# A nanobody against a Micrococcales N-acetyltransferase

The target, an N-acetyltransferase from Micrococcales: MSLNCQLPWYGPIVRIEPEPVIVASTVILRPWCAQDVTALTEIYRDPVSMQYIDVPQPYDANRATEFVLRAAGSRAAGTAFHYAVTLPDADTVLGSAYLHNIATSEVASDVSFLIHPRHRGRGWATAALVALSDAALHAGFRHIYARIDPSNSASESVVARAGFSRLRVEEGEVCWSRP

The starting binder, a nanobody (VHH): AVQLQASGGGFVQPGGSLRLSCAASGFTISFEAMGWFRQAPGKEREFVSAISVSGGKTYYADSVKGRFTISRDNSKNTVYLQMNSLRAEDTATYYCARLFHPLGIVSRYRYDVDVWGQGTQVTVSS

Here is the predicted structure of the unmutated complex.
């Protein structure tokens, strides 16, 4: 039978994968690692952020360790691309940014982010979002979407400052896009 | 080895009911968001339903709201989909899934899948 069935245009949809390390002017986005478990558990102690997030209960070091392992697995599978948002010099973990909900037919991805409250107000969420969105578009995604609860005006301000345009309300969320 | 085994599919007349089960092994579902997806011949796999990590929130595609109910039994490590008032357009292979619940602001309807189950066929015809 045919031995040439492995031609690229007859195989599975080609995965689009941004660089694993993204260096921006004020932040570095890098894969999560085992040394980040403490920082992850601290992020999920913030009750304001928890109002928008469905996380395992109780969230502890075991849950954070599982997240780090599954984030690596998602990257290997091309289904999601998770980044720790860090400072360049001290490798201080500021928060999380990631691409997910990849739509292969539209060649699109959602983007999500969370900066720890003690690090907010410094422009770091905007910087991370710009860097990740730029990297995703460069890697070949045609559209990047941020979907924000309409009660979360702080996150809407971040996406607006990152150059996203407000499109519509969809499923009770405000959809923003680049381009 | 992490596995999801879906069962309970079959033939049913329009207006009938089926209950799908999804038994998990290699992990406990009590810390996981879980979901059901379906794929009809010639169509892309589509979202059907999801249940949150806590089990307090459930989500449904508009096409199945009011007819389908997702539930979980953590003591049996099993997720269920009760399908009532079935229609011909519900004919599909149904897949259960372990959802990856990433850290950050997440859409209620935009979970990522990190484990797919084997499918079970549901056929609705007169």
């Amino acid at each position: 039978m045919s031995l040439n069935c492995q031609l690229p245009w007859y195989g599975p949809i080609v995965r689009i994968e941004p660089e694993p390390v993204i260096v921006a002017s004020t932040v570095i986005l890098r894969p999560w690692c085992a040394q980040d478990v403490t920082a992850l558990t601290e992020i999920y102690r913030d009750p304001v952020s928890m109002q928008y997030i469905d996380v395992p209960q109780p969230y502890d070091a075991n849950r954070a360790t599982e997240f780090v392992l599954r984030a690596a697995g998602s990257r290997a599978a091309g289904t999601a691309f998770h980044y720790a948002v860090t400072l360049p010099d001290a490798d201080t973990v500021l928060g999380s940014a990631y691409l997910h909900n990849i739509a292969t037919s539209e060649v699109a991805s959602d983007v999500s982010f969370l900066i720890h409250p003690r690090h907010r107000g410094r422009g770091w969420a905007t910087a991370a979002l710009v860097a990740l969105s730029d990297a995703a578009l460069h890697a070949g995604f045609r559209h990047i979407y941020a979907r924000i609860d309409p009660s979360n005006s702080a996150s809407e301000s971040v996406v607006a400052r990152a150059g996203f345009s407000r499109l519509r309300v969809e499923e009770g969320e405000v959809c923003w896009s680049r381009p | 080895a992490v596995q999801l085994q879906a069962s309970g599919g079959g033939f049913v007349q329009p207006g009938g009911s089926l209950r799908l089960s999804c038994a998990a092994s290699g992990f406990t579902i009590s810390f996981e968001a879980m979901g059901w997806f379906r794929q009809a011949p010639g169509k892309e796999r589509e979202f059907v339903s999801a249940i949150s990590v806590s089990g307090g929130k459930t989500y449904y595609a508009d096409s199945v709201k009011g007819r389908f109910t997702i539930s979980r039994d953590n003591s049996k490590n099993t997720v269920y989909l009760q399908m009532n008032s079935l229609r011909a357009e519900d004919t599909a292979t149904y897949y259960c899934a372990r959802l990856f619940h990433p850290l950050g602001i997440v859409s209620r309807y935009r979970y990522d899948v990190d484990v797919w189950g084997q499918g079970t066929q549901v056929t609705v015809s007169s």

The target's site includes a loop around Asp54, an aromatic patch around Phe67 and His82 bordered by Arg70, and a charged region containing Arg147, Glu171 and Glu173. Numbering is sequential along each chain. All structures and outcomes here are computed predictions, untested by experiment. Each mutant is made from, and compared with, the best design so far, called the working design.

## CDR3 and the target's arginines

Problem: Binder Arg98, in CDR3, sits near the like charge of target Arg70. Does Arg98Asn disrupt association with the target?

Solution: Yes, predicted association is weakened, and Arg98 stays. Asn98 hardly reaches target Arg70, and binder His101 loses a hydrogen bond to the backbone of target Asp54. That indirect loss may outweigh any relief from repulsion.

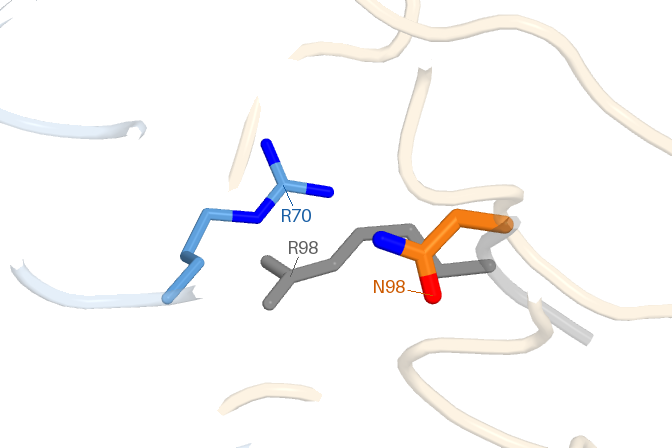
Arg98Asn beside target Arg70, with the old side chain gray, the new one orange and the target blue. Each close-up shows one of several predicted models, with close polar atoms joined by dashes; the text counts only contacts that most of the models share.

Problem: Binder Glu32, in CDR1, forms a salt bridge with target Arg70. In CDR3, Leu103 lies against target Tyr44, Tyr59 and Phe67, its backbone bonded to Ser96. Would one anticipate Glu32Asp with Leu103Arg to bind less well?

Solution: No, better binding is predicted, and this becomes the working design. Asp32 keeps the bridge, while Arg103 meets target His100 and pairs with target Asp110, though near Arg147. The binder shifts, bringing its His101 against target Tyr44 and Phe67. This rearrangement may help, but neither mutation is tested alone.

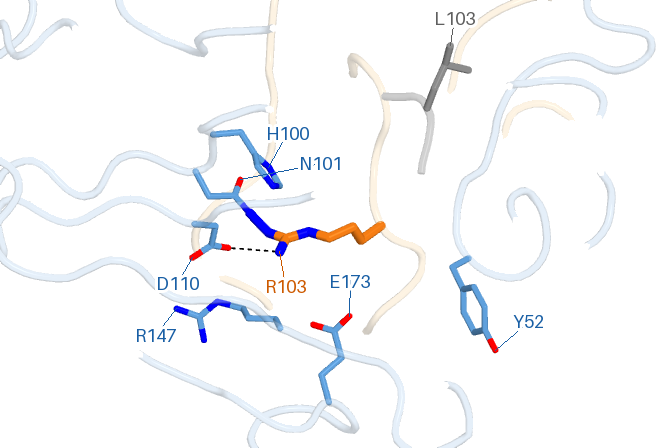
Leu103Arg with target His100, Asp110 and Arg147, the old binder overlaid on the new pose.

Problem: Binder His101 now rests against target Tyr44 and Phe67, while Asp112, also in CDR3, hydrogen-bonds to target His100 and the Asn101 backbone. Should His101Ile with Asp112His be considered a gain-of-binding mutant?

Solution: No, it loses much of its predicted binding and is dropped. The binder cannot be placed reliably, so there are no contacts to show which mutation is responsible.

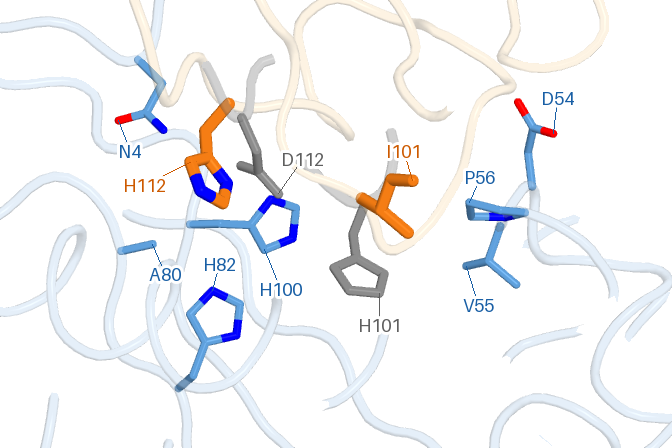
His101Ile and Asp112His with target Asp54, His82 and His100.

Problem: Binder Arg110, in CDR3, lies close to the similarly charged target Arg147. Does Arg110Leu make this a weaker binder?

Solution: No, predicted binding is about the same, and the working design stands. Leu110 only grazes target Glu173, suggesting that removing this positive charge achieves little by itself.

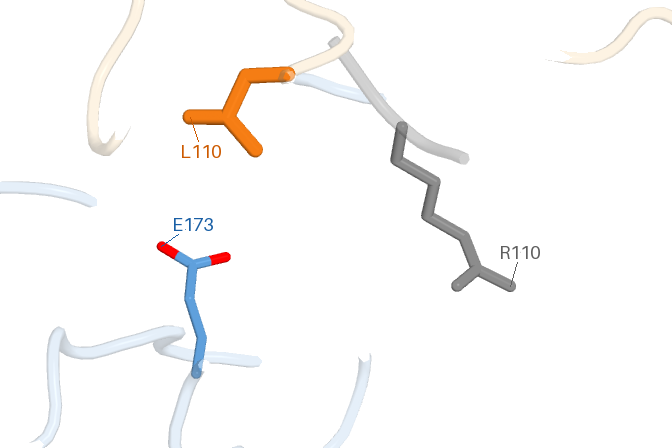
Arg110Leu with target Glu173, the old binder overlaid on the new pose.

Problem: Binder Arg98 now leans against target Arg70, and Gly104 in CDR3 brushes target Tyr52. Does Arg98Tyr with Gly104Asn weaken or strengthen the binder's grip?

Solution: It greatly weakens the predicted grip, and neither mutation is kept. Both new residues keep roughly the old contacts, but the binder shifts and its Phe31 leaves target Pro56, meeting Asn62 and Glu66. That displacement of CDR1 may be the cost.

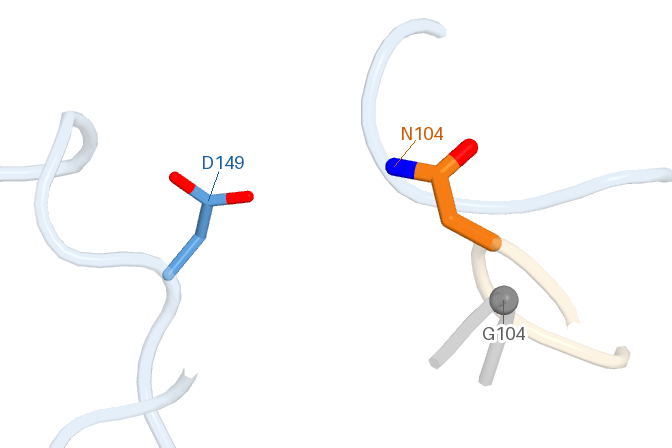
Gly104Asn with target Asp149.

## CDR2 and the aromatic patch

Problem: Binder Ser52, in CDR2, lightly touches target Asp54, while Phe100 in CDR3 nestles among target Phe67, Arg70, Ala71 and His82. Does Ser52Lys with Phe100Ile disrupt association?

Solution: Yes, predicted association is severely disrupted, and the pair is discarded. No dependable complex emerges. A branched isoleucine may be a poor substitute for the flat ring, although the lysine could also contribute.

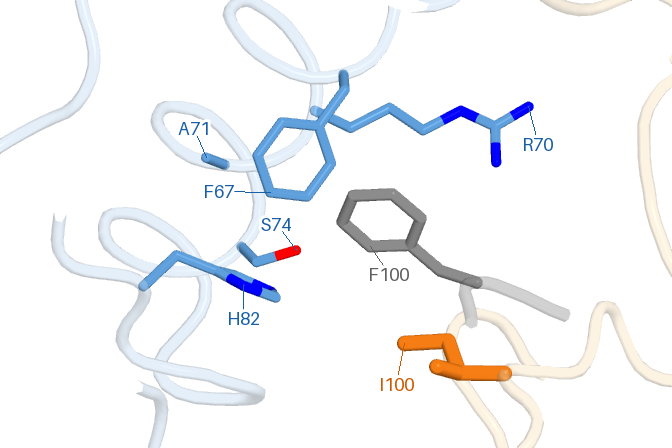
Phe100Ile among target Phe67, Arg70, Ala71, Ser74 and His82.

Problem: Binder Ser52 again starts beside target Asp54, and Phe100 in the aromatic patch. Would one anticipate Ser52Lys with Phe100Asp to bind less well?

Solution: Yes, far weaker binding is predicted, so the working design stands. Lys52 lies against target Asp54, but Asp100 scarcely reaches target Ser74 and His82. A short, charged side chain probably cannot replace the ring's packing, though both Phe100 mutants share Ser52Lys, which clouds the cause.

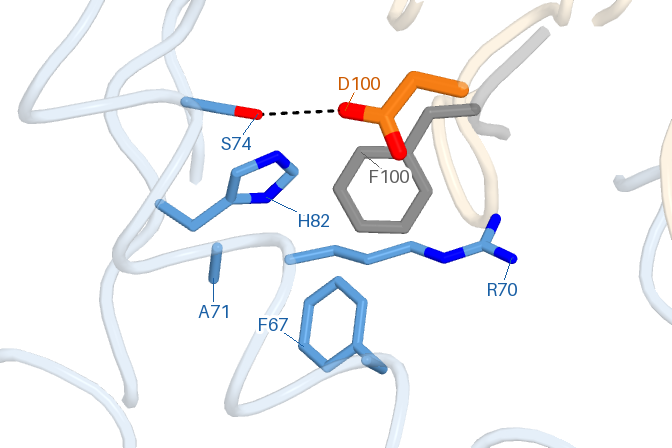
Phe100Asp among target Phe67, Arg70, Ala71, Ser74 and His82.

Problem: Binder Ser52 skims target Asp54, and binder Arg103 contacts target His100 and Asp110. Should Ser52Asp with Arg103Ile be considered a gain-of-binding mutant?

Solution: No, it is predicted to lose binding and is set aside. Ile103 finds target Ile53 and Tyr98 but gives up the salt bridge, while Asp52 presses a negative charge against target Asp54. Either electrostatic change could explain the loss.

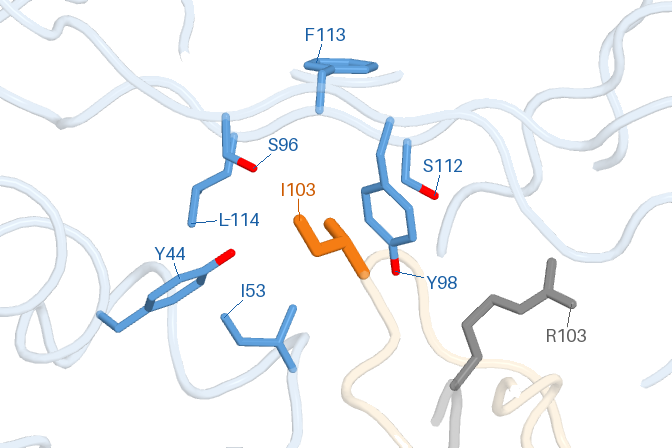
Arg103Ile with target Tyr44, Ile53 and Tyr98, the old binder overlaid on the new pose.

## CDR3 along the site's polar side

Problem: Binder Asp112 hydrogen-bonds to target His100 and the backbone of target Asn101. Does Asp112Leu make this a weaker binder?

Solution: Yes, it is predicted to be weaker, and Asp112 stays. Leu112 touches target Ala80, but its side chain cannot accept hydrogen bonds, and the new packing apparently fails to compensate.

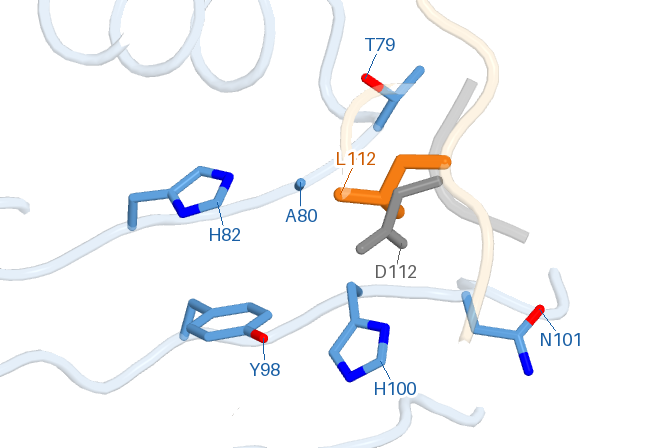
Asp112Leu with target Ala80, His100 and Asn101.

Problem: Binder Ile105 rests on target Glu173, and binder Arg110 remains near target Arg147. Does Ile105Asn with Arg110Lys weaken or strengthen the grip?

Solution: Neither, the modelled grip is essentially unchanged, and the pair is not adopted. Asn105 hydrogen-bonds to the backbone of target Arg147, and Lys110 forms a salt bridge with target Glu171. These bonds may merely repay the lost packing and the cost of shedding water.

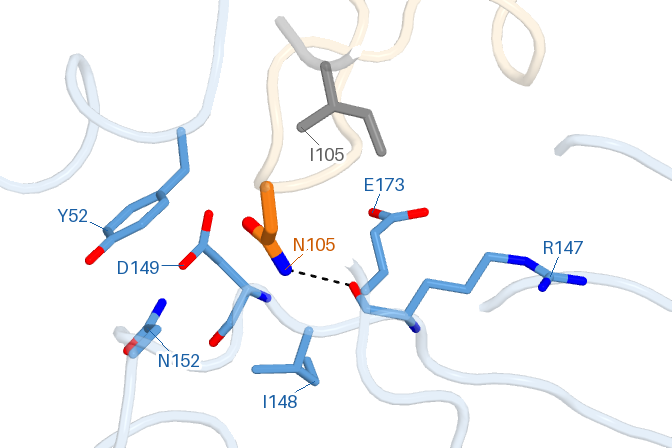
Ile105Asn with target Arg147, Asp149 and Glu173, the old binder overlaid on the new pose.

Problem: Binder Pro102 makes glancing contact with target Ile53 and Asp54, while binder Arg110 faces target Arg147. Does Pro102Lys with Arg110Asn disrupt association?

Solution: Yes, computed association is weaker, and both are dropped. Lys102 gains packing and a backbone hydrogen bond with target Asp54, while Asn110 makes only faint contacts. The contacts do not readily explain this, though losing proline's rigidity might matter.

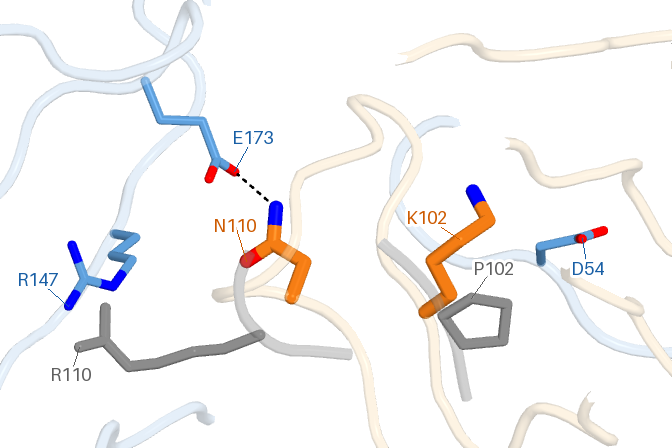
Pro102Lys and Arg110Asn with target Asp54, Arg147 and Glu173, the old binder overlaid on the new pose.

Problem: Binder Ser107 lies against target Glu171, with binder Arg110 still near target Arg147. Would one anticipate Ser107Ala with Arg110His to bind less well?

Solution: No, better binding is expected, and both enter the working design. Ala107 hardly touches target Glu171, but His110 packs against target Glu173 and hydrogen-bonds to it. Binder Tyr109 also gains a bond to target Asp54. A mostly neutral histidine may replace repulsion with a useful contact, although the alanine's share is unknown.

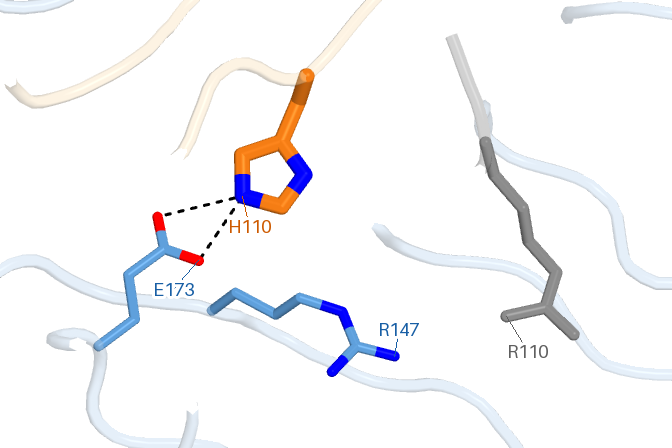
Arg110His with target Arg147 and Glu173, the old binder overlaid on the new pose.

## The middle of CDR3, CDR1 and the target's Asp54 loop

Problem: Binder Arg103 now touches target Ile53 and bonds to the Arg147 backbone, while binder His110 engages target Glu173. Should the double reversion Arg103Leu with His110Arg be considered a gain-of-binding mutant?

Solution: No, predicted binding falls sharply, and the working design stands. Leu103 returns to target Tyr44 and Phe67, and Arg110 pairs with target Glu173 but crowds Arg147. The binder shifts, and its His101 loses contact with target Phe67 and His82, suggesting that leucine competes with it for the aromatic patch.

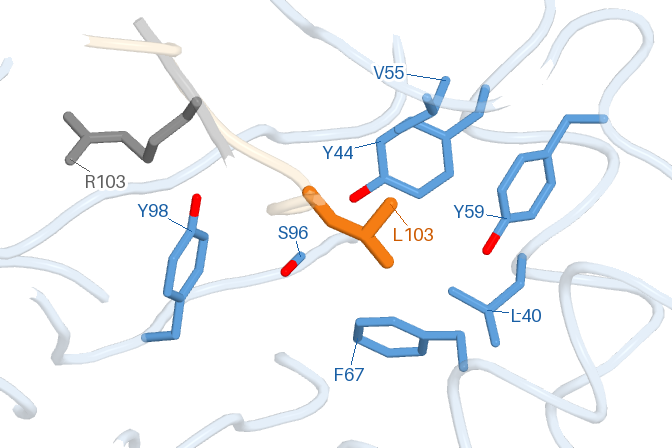
Arg103Leu with target Tyr44, Phe67 and Ser96, the old binder overlaid on the new pose.

Problem: Binder Phe31, in CDR1, lies across target Pro56 and Arg63, and binder Arg98 against target Arg70. Does Phe31Leu with Arg98Trp make this a weaker binder?

Solution: Yes, it is predicted to be far weaker and is not kept. Its placement is too uncertain to read contacts from. Losing the ring at 31 or adding bulk at 98 could each be responsible.

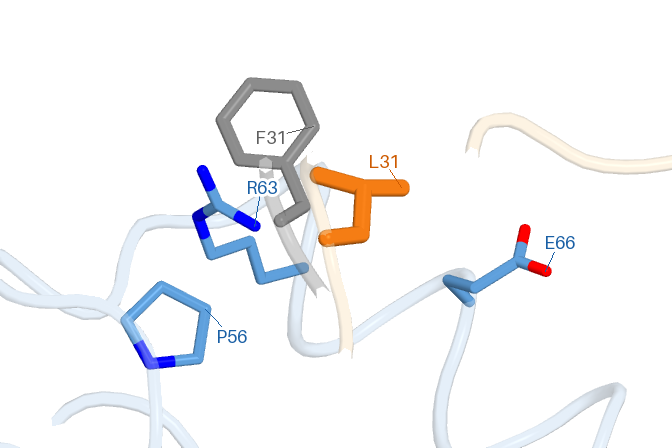
Phe31Leu with target Pro56, Arg63 and Glu66.

Problem: Binder His101 hydrogen-bonds to target Tyr44 amid Ile53, Phe67, His82 and Tyr98, while binder Arg103 contacts target Ile53 and the Arg147 backbone. Does His101Asn with Arg103Gly weaken or strengthen the grip?

Solution: It weakens the predicted grip, so both are dropped. Binder Asn101 only grazes target Tyr98, as Gly103 does target Ile53 and Tyr98. The pose shifts, and backbone bonds to target Tyr52 and Asp54 disappear. The smaller residues probably leave CDR3 poorly supported.

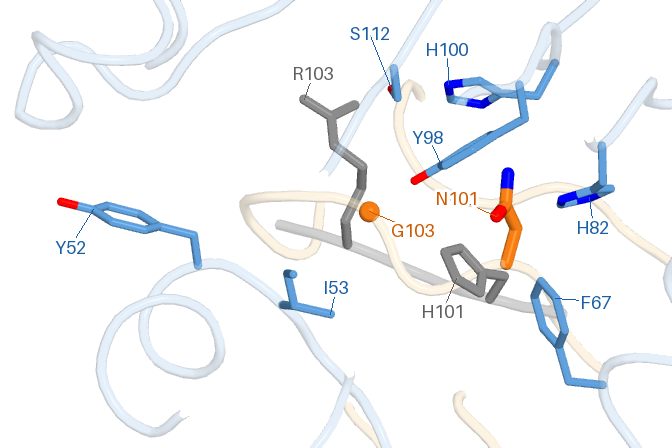
His101Asn and Arg103Gly with target Ile53, Phe67, His82 and Tyr98.

Problem: Binder Gly104 shares a backbone-to-backbone hydrogen bond with target Tyr52. Does Gly104Trp disrupt association?

Solution: No, predicted association is promoted, and Trp104 joins the working design. It keeps the bond and spreads over target Tyr52, Ile53 and Asp54, while binder Ile105 moves onto target Arg147 and Ile148. The broad ring probably helps by covering surface that glycine leaves bare.

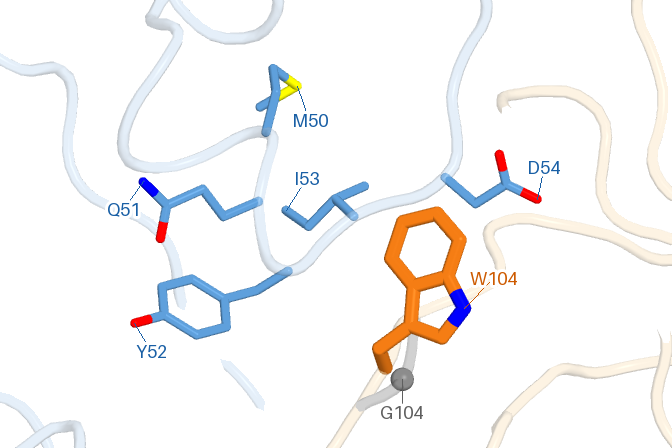
Gly104Trp with target Tyr52, Ile53 and Asp54.

Problem: Binder Phe31 still covers target Pro56 and Arg63. Would one anticipate Phe31Asp to bind less well?

Solution: Yes, much weaker binding is predicted, and Phe31 stays. Asp31 scarcely reaches either residue and forms no salt bridge with the arginine. This spot appears to value packing over an opposite charge.

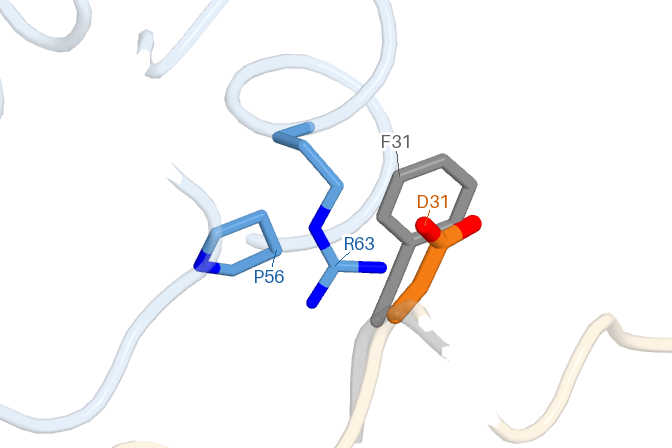
Phe31Asp with target Pro56 and Arg63.

## The whole interface

The best design carries Glu32Asp, Leu103Arg, Gly104Trp, Ser107Ala and Arg110His. It is predicted to bind far better than the starting nanobody, with a confidently modelled interface.

Its sequence: AVQLQASGGGFVQPGGSLRLSCAASGFTISFDAMGWFRQAPGKEREFVSAISVSGGKTYYADSVKGRFTISRDNSKNTVYLQMNSLRAEDTATYYCARLFHPRWIVARYHYDVDVWGQGTQVTVSS

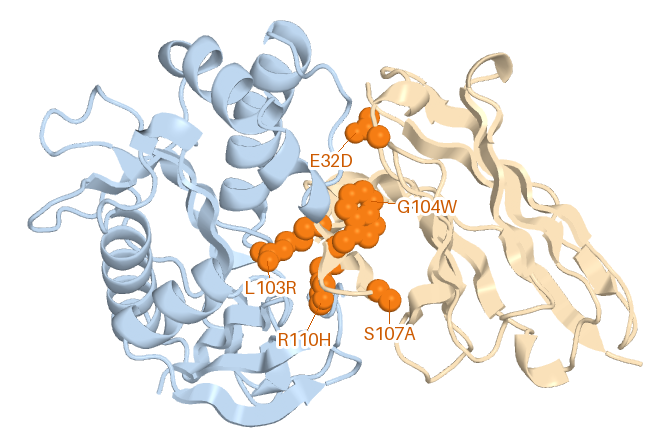
The final complex, with the target pale blue, the binder pale orange and the side chains that differ from the start as orange spheres.

The predictions favor rings at four binder positions: Phe31 on target Pro56 and Arg63, Phe100 and His101 in the aromatic patch, and Trp104 along target Tyr52 to Asp54. Single mutations support positions 31 and 104, whereas the evidence for 100 and 101 comes from pairs.

Around these, they favor polar partners. Binder Asp112 bonds to the backbone of target Asn101, and binder Asp32 and Asp114 pair with target Arg70. Binder Arg103 and His110, each introduced alongside another mutation, end up hydrogen-bonded to target Ser112 and Glu173 respectively.

They disfavor aspartate at binder position 31, leucine at 112 and, less certainly, smaller side chains at 100, 101 and 103. They also caution against judging by charge alone: binder Arg98 sits beside target Arg70, yet every mutant that replaces it is predicted to bind less well.